The target was a coiled-coil protein from Legionella israelensis, or possibly one domain of it, and the binder was a 93-residue minibinder.

Target sequence: MPKTFFSHRPTEEGYEVVRKRVEKELEAVRKQMKCTKEERMLYSQESNSGDSADRAGCFMALEQLRAREGELEKSEAKLEAELIELLKEGKEASQKNDFFI

Starting binder sequence: SRARFDELRAKAQRMIKLFRRKAEQGEPPGEEDEERQRELIAIIAELARLSRPDSEMRLQVAFLMAEAVSRDVNISRDRRIEAFRRWRAARRS

Here is the predicted structure of the unmutated complex.
Amino acid sequence: MPKTFFSHRPTEEGYEVVRKRVEKELEAVRKQMKCTKEERMLYSQESNSGDSADRAGCFMALEQLRAREGELEKSEAKLEAELIELLKEGKEASQKNDFFI
Amino acid sequence: SRARFDELRAKAQRMIKLFRRKAEQGEPPGEEDEERQRELIAIIAELARLSRPDSEMRLQVAFLMAEAVSRDVNISRDRRIEAFRRWRAARRS
């Protein structure tokens, strides 16, 4: 049985725990994205009011909400990439275990 | 009155600054933070009631609403939605 150079490398159970944590974070980010889109809808509908001050306020709020969405999109992309990496590492670990059974 | 409006606006601005500082420090919101958020919402609604359409005061209230939804001010989603609804209702009264 080879002693791996990376003996601290996660086991199949360790990969699963980390993967589930990343999946939960991704779900939370996607929920926040949906909520932010709903908020934008409220201000977008209100931006058609006849009061110029209210329209200006709505446009400024929309800019803030779009910036929030941009940050969430970056977080989603990062978490998706991490999930893909974890799935590849988990598959490799499982294959190595089968090889030495 | 304008004096009352300016007083309440200054209070709202101080509250937003406090929320922003807490968010920068990574402090999680507590029960006291929820009550303070509701207080801010009430102040914004009163400011909206005191402002006339197409006025500088109305624009200043709109700026506070935009700050309240900014990502660097950690106000909960439920409170941001409540603020919007109260702001809209107050403008129509």

The site covered two helical stretches of the target and the loop residue D51 between them. The first ran from C35 to E46, with L42 and Y43 set among glutamates. The second ran from S52 to E71, with acidic D54 near its start, C58, M60, A61 and L65 in the middle, and R68 near its end.

All structures and binding effects described here were computed estimates, which only experiments could confirm. Each design was made from the best one so far, called the current lead, and compared with it.

## Design 1: A66S

With the starting binder as the baseline, A66S left predicted affinity about the same. A66, in the binder's third helix, lay against target M60 and A61, and serine kept those contacts. The position apparently had room for a small hydroxyl but gained nothing from it, so alanine stayed.

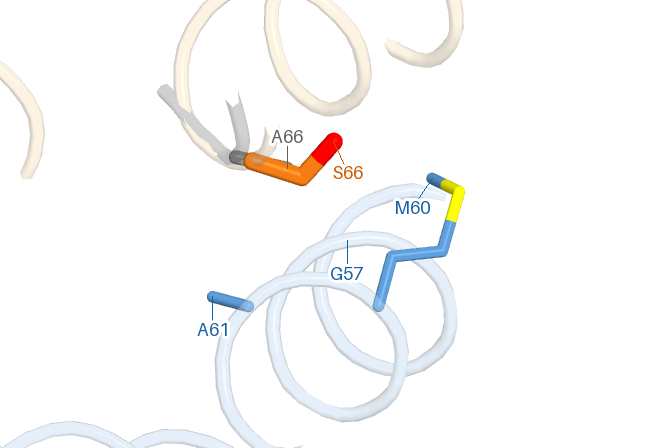
A66S beside target G57, M60 and A61, with the old side chain in gray, the new one in orange and target residues in blue. Each close-up shows one of several predicted models, with close polar atoms joined by dashes; the discussion ignores those that don't recur across predictions.

## Design 2: R71S

Versus the current lead, R71S was predicted to bind about equally well. In the loop after helix 3, the binder's R71 had rested on target R68 and E71. Serine touched only R68, while neighboring binder S70 gained a hydrogen bond to target Q64. The long, charged side chain seemed dispensable, but the lead was unchanged.

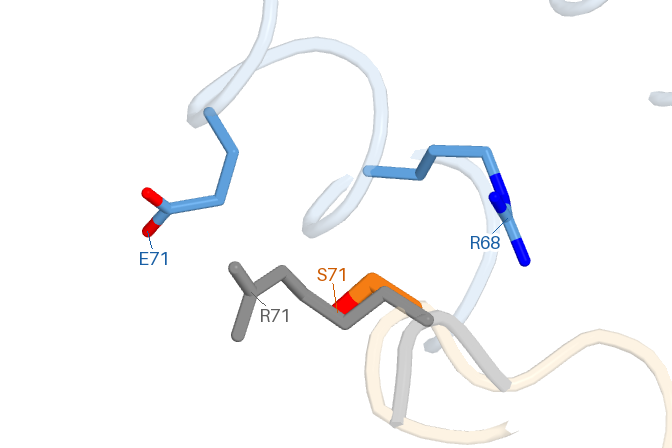
R71S with target R68 and E71.

## Design 3: K17E

In the K17E variant, predicted recognition of the target was far poorer than in the current lead. K17, in binder helix 1, had no consistent contact with the target, yet the variant could not be placed on the site with confidence. The contacts did not explain this. Reversing a charge might have disturbed the binder's fold or weakened its attraction to an acidic site. Lysine was retained.

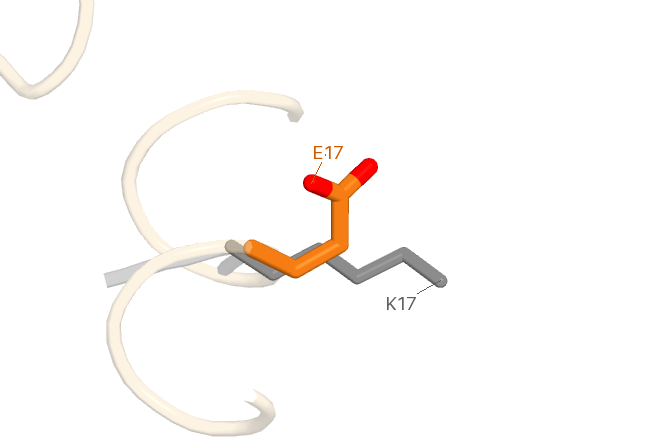
K17E, with no target residue near enough to be drawn.

## Design 4: F63I and F84V

Carrying F63I and F84V, the modelled complex appeared far less stable than the current lead. Binder F63, in helix 3, had covered target M60, while F84, in helix 4, had spread across target L42, Y43 and E46. No reliable binding arrangement emerged for the variant. Smaller, branched side chains probably could not replace the broad faces of the rings, although the loss could not be assigned to either substitution. Both were dropped.

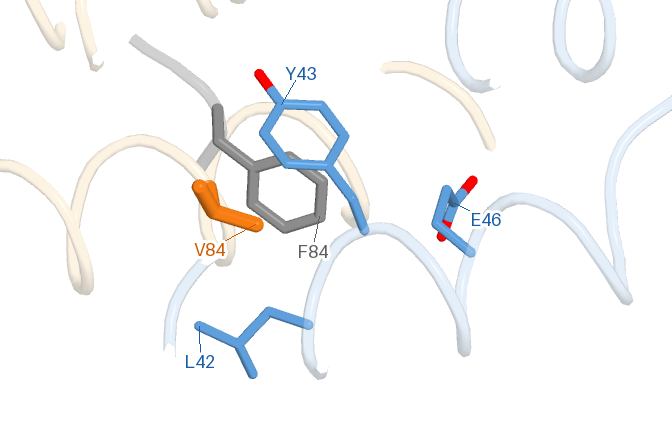
F84V with target L42, Y43 and E46.

## Design 5: D54E and A62V

With D54E and A62V installed, the design was predicted to be a far inferior binder. The binder's D54, in the loop before helix 3, had hydrogen-bonded to target D51 and S52, despite sharing the charge of D51. Binder A62, in helix 3, had only grazed target A53 and G57. The variant's placement was uncertain. A longer acid might have upset the hydrogen bonds, or valine might have crowded the target helix. Neither was kept.

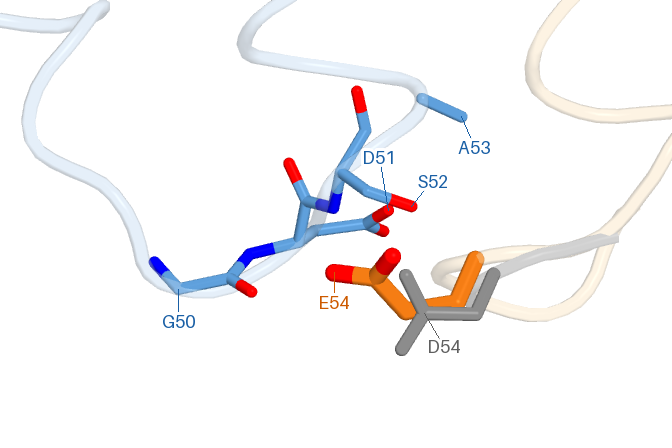
D54E, laid onto the earlier design's pose, with target G50, D51, S52 and A53.

## Design 6: W87L and R91K

W87L and R91K, applied together, yielded a far looser binder in the predictions. In binder helix 4, W87 had leaned on target C58, and R91 had formed salt bridges with target E46 and D54. The variant found no dependable position on the target. Leucine offers less surface than tryptophan, and lysine keeps the charge but lacks the broad guanidinium group that helps arginine span separate acids. Either could have mattered, and the lead stood.

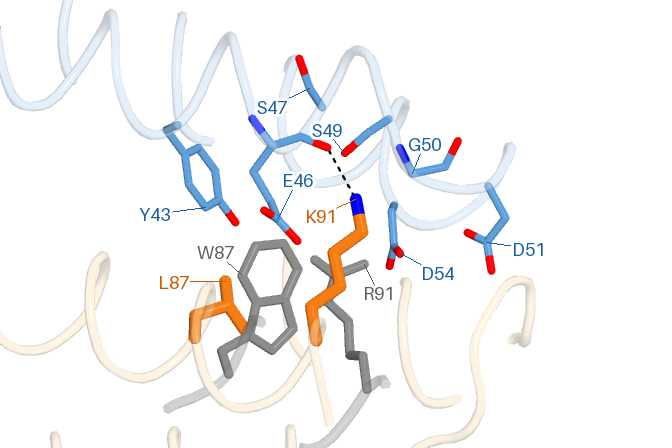
W87L and R91K with target Y43, E46, D51, D54 and nearby residues.

## Design 7: A62G and R85F

With the current lead as the baseline, A62G and R85F raised predicted affinity. Binder R85, in helix 4, had made no lasting target contact, whereas phenylalanine settled against target L42. Glycine at binder position 62 still brushed target G57 but no longer reached A53. Covering a leucine with a hydrophobic ring was a plausible source of the gain, though this design alone could not separate the substitutions. Both entered the new lead.

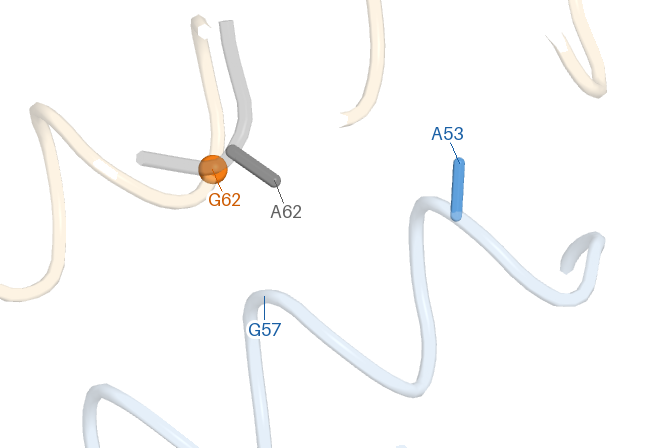
A62G with target A53 and G57.

## Design 8: D54E and R58L

Versus the current lead, the design with D54E and R58L was predicted to bind far worse. Binder D54 had hydrogen-bonded to target D51 and S52, while R58, in helix 3, had lain against target A53 and formed a salt bridge with the target's D54. The variant had no trustworthy docked position. Leucine removed a positive charge from an acidic patch, a likely penalty. D54E had now appeared in two large predicted losses, but never alone. The pair was discarded.

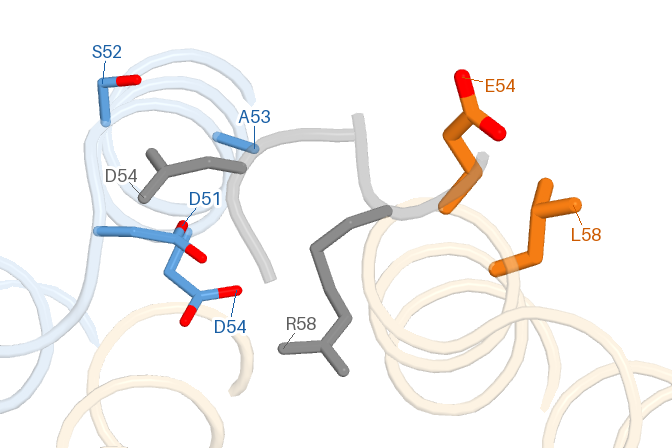
D54E and R58L, laid onto the earlier design's pose, with target D51, S52, A53 and D54.

## Design 9: F85R

In the F85R variant, predicted recognition was far poorer than in the current lead. Restoring arginine removed the ring that had covered target L42, and the binder could no longer be placed confidently. Because binder G62 remained, this design isolated position 85: the glycine did not sustain the earlier gain by itself. Hydrophobic contact with L42 was the likely reason, and F85 stayed.

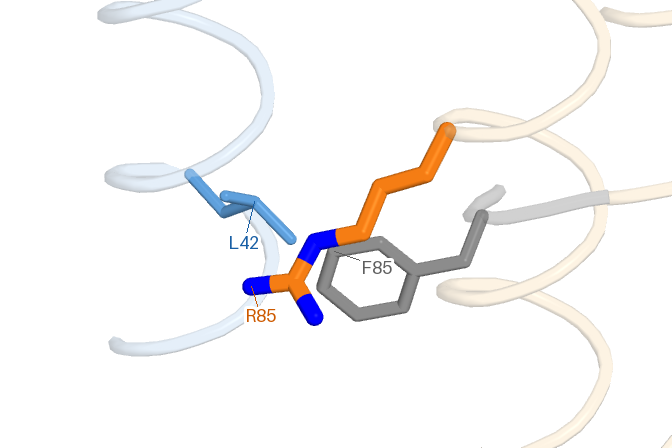
F85R with target L42.

## Design 10: S70E and W87M

Carrying S70E and W87M, the modelled complex appeared far less stable than the current lead. Binder loop residue S70 had touched target Q64 and made a backbone hydrogen bond to target R68, while W87 had contacted target Y43 and C58. No clear binding mode remained. Flexible methionine may have filled the tryptophan's space poorly, though the added negative charge could also have contributed. Neither substitution was adopted.

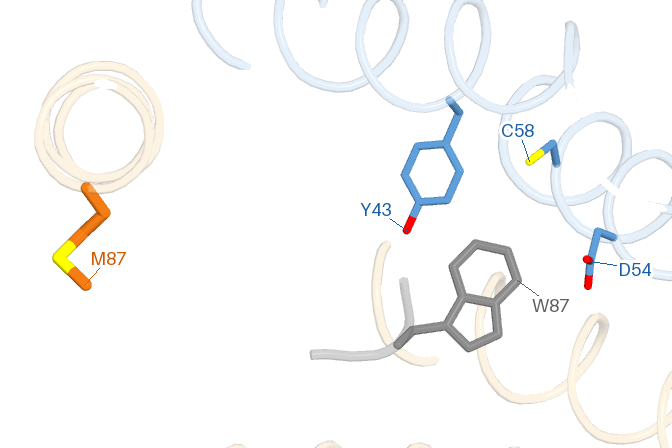
W87M, laid onto the earlier design's pose, with target Y43, D54 and C58.

## Design 11: F84W and W87F

With F84W and W87F installed, the design was predicted to be a far inferior binder. Binder F84 and W87 had sat a helical turn apart, together covering target L42, Y43, E46 and C58. Exchanging their rings left the binder without a convincing placement. Aromatic character alone was evidently insufficient: tryptophan may have been too bulky at 84, or phenylalanine too small at 87. The original rings stayed.

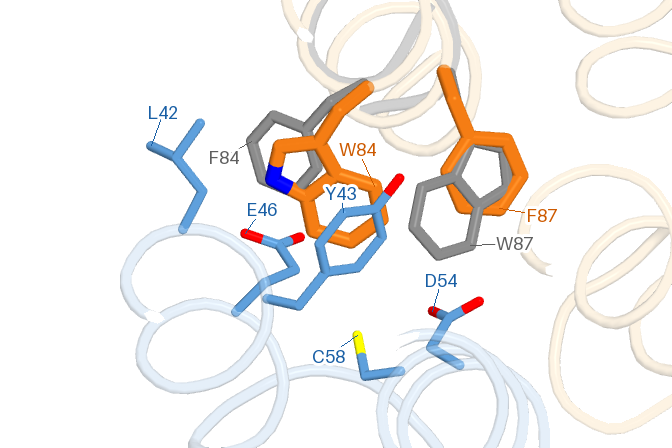
F84W and W87F, laid onto the earlier design's pose, with target L42, Y43, E46, D54 and C58.

## Design 12: R58K and R71V

R58K and R71V, applied to the current lead, yielded a far looser predicted binder. Binder K58 kept the salt bridge to target D54 and added one to D51, and binder I81 gained contact with target L42. However, the binder's D54 lost its hydrogen bonds to target D51 and S52, and V71 gave up the arginine's contact with target R68 and salt bridge to E71.

Since serine had been tolerated at 71, losing that arginine seemed an incomplete explanation. Lysine may have displaced the nearby loop, or valine may have suited its own loop poorly. Both were set aside.

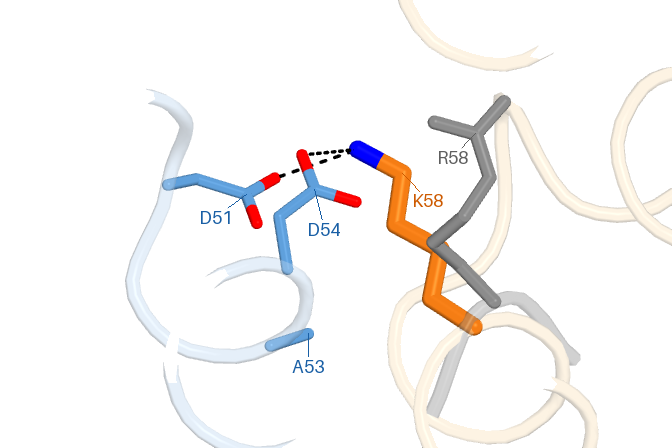
R58K with target D51, A53 and D54.

## Design 13: D78E and I81V

With the current lead as the baseline, D78E and I81V kept predicted affinity about level. In binder helix 4, neither acid at position 78 engaged the target consistently. I81 had rested on target E39, whereas the shorter valine only skimmed E39 and L42. That contact apparently contributed little, and the lead was unchanged.

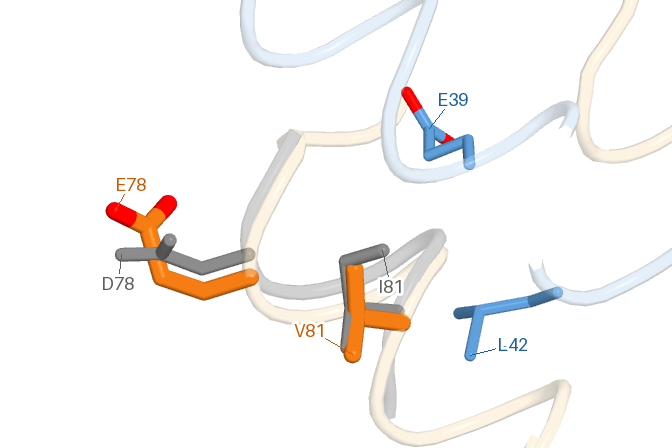
D78E and I81V with target E39 and L42.

## Design 14: Q25R

Versus the current lead, Q25R was predicted to bind about equally well. Neither glutamine nor arginine at this position in binder helix 1 made a persistent target contact. Extra positive charge away from the interface brought no evident benefit, so glutamine stayed.

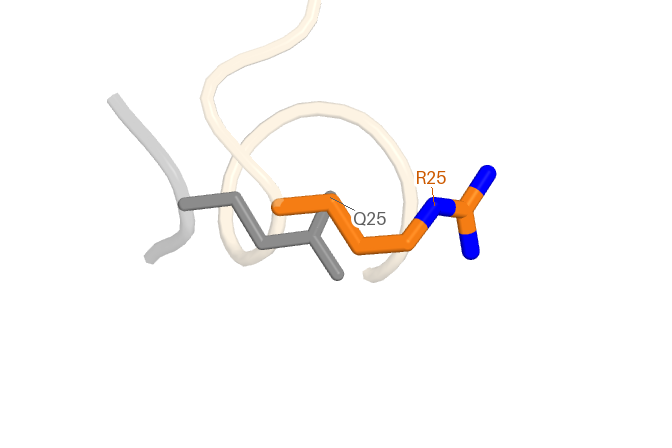
Q25R, with no target residue near enough to be drawn.

## Design 15: R77H

In the R77H variant, predicted recognition was improved over the current lead. R77, early in binder helix 4, had formed a salt bridge with target E38 in the starting design, but in the lead it only lay against target C35. Histidine kept that contact, added packing against target E39, and hydrogen-bonded to E38 and E39. Its compact ring probably presented polar groups at a better distance than the long, flexible arginine. This design became the lead.

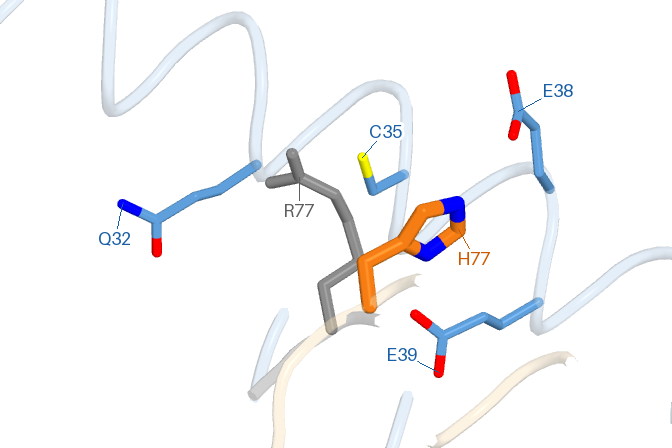
R77H with target Q32, C35, E38 and E39.

## Design 16: E24R and R71S

Carrying E24R and R71S, the modelled complex appeared about as stable as the current lead. Position 24, in binder helix 1, stayed clear of the target with either side chain. Binder R71 had touched target A67, R68 and E71, while serine kept the R68 contact and hydrogen-bonded to E71. As in design 2, a small polar residue seemed sufficient there. Neither substitution was carried forward.

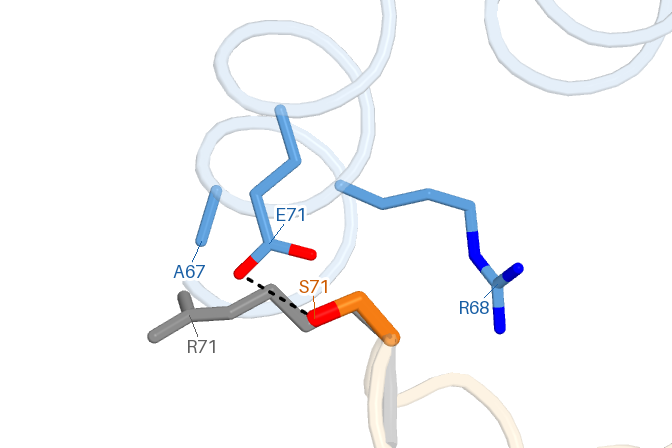
R71S with target A67, R68 and E71.

## Design 17: S70R and F84Y

With S70R and F84Y installed, the design was predicted to be a roughly equivalent binder. Binder R70 preserved the contact with target Q64 and the backbone hydrogen bond to R68, which needs no particular side chain. Y84 still covered target L42, Y43 and E46 and added a hydrogen bond to the L42 backbone, but binder V69 lost contact with Y43. These changes may have offset each other, and the lead stood.

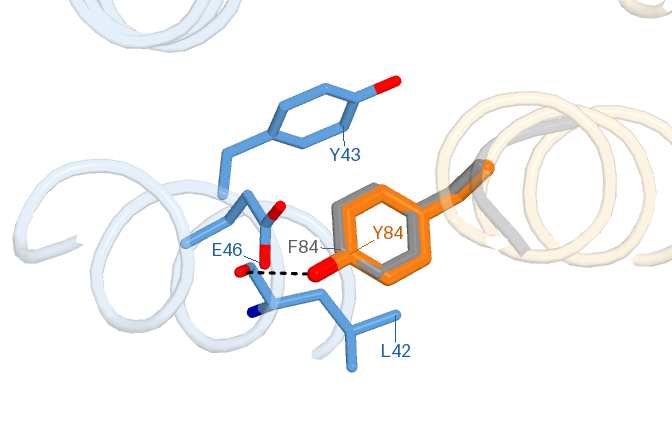
F84Y with target L42, Y43 and E46.

## The final design and what the target favored

The best binder overall was design 15, carrying A62G, R77H and R85F. It was predicted to bind far better than the starting design, with a confidently modelled interface.

Final binder sequence: SRARFDELRAKAQRMIKLFRRKAEQGEPPGEEDEERQRELIAIIAELARLSRPDSEMRLQVGFLMAEAVSRDVNISHDRRIEAFFRWRAARRS

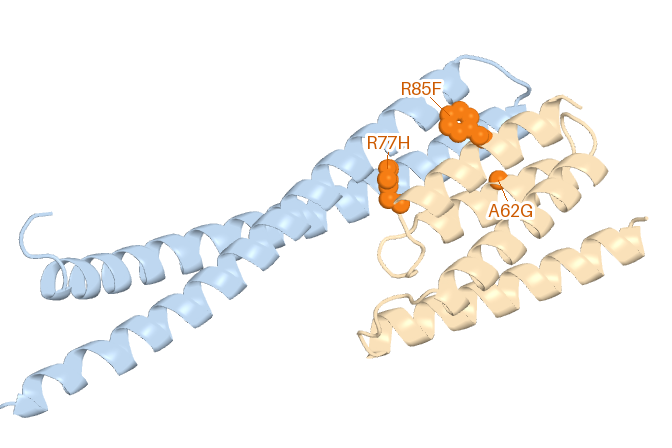
The final complex, with the target in pale blue, the binder in pale orange and side chains that differ from the start as orange spheres.

The predictions favored an aromatic cluster on binder helix 4: phenylalanine at 85 against target L42, phenylalanine or tyrosine at 84 across L42, Y43 and E46, and tryptophan at 87 against Y43 and C58. Helix 3 supplied further nonpolar contact, with binder F63, M65, A66 and V69 covering target Y43, M60, A61 and L65.

Around this core, the predictions favored polar partners for the target's acids. Histidine outperformed arginine at binder position 77, facing E38 and E39. In the final model, binder R58 paired with target D51 and D54, R80 with E39, R91 with E46 and D54, and R92 with E46, while the binder's D54 hydrogen-bonded to target D51 and S52. Binder positions 66, 71 and 81 tolerated smaller or similarly sized residues (serine, serine and valine), and 70 accepted arginine.

The clearest things to avoid were arginine at binder position 85 and glutamate at 17. Designs that shrank or exchanged the aromatic rings, lengthened binder D54, or replaced R58 or R91 even with lysine also fared badly in the predictions, though those substitutions came in pairs and their individual costs remained uncertain.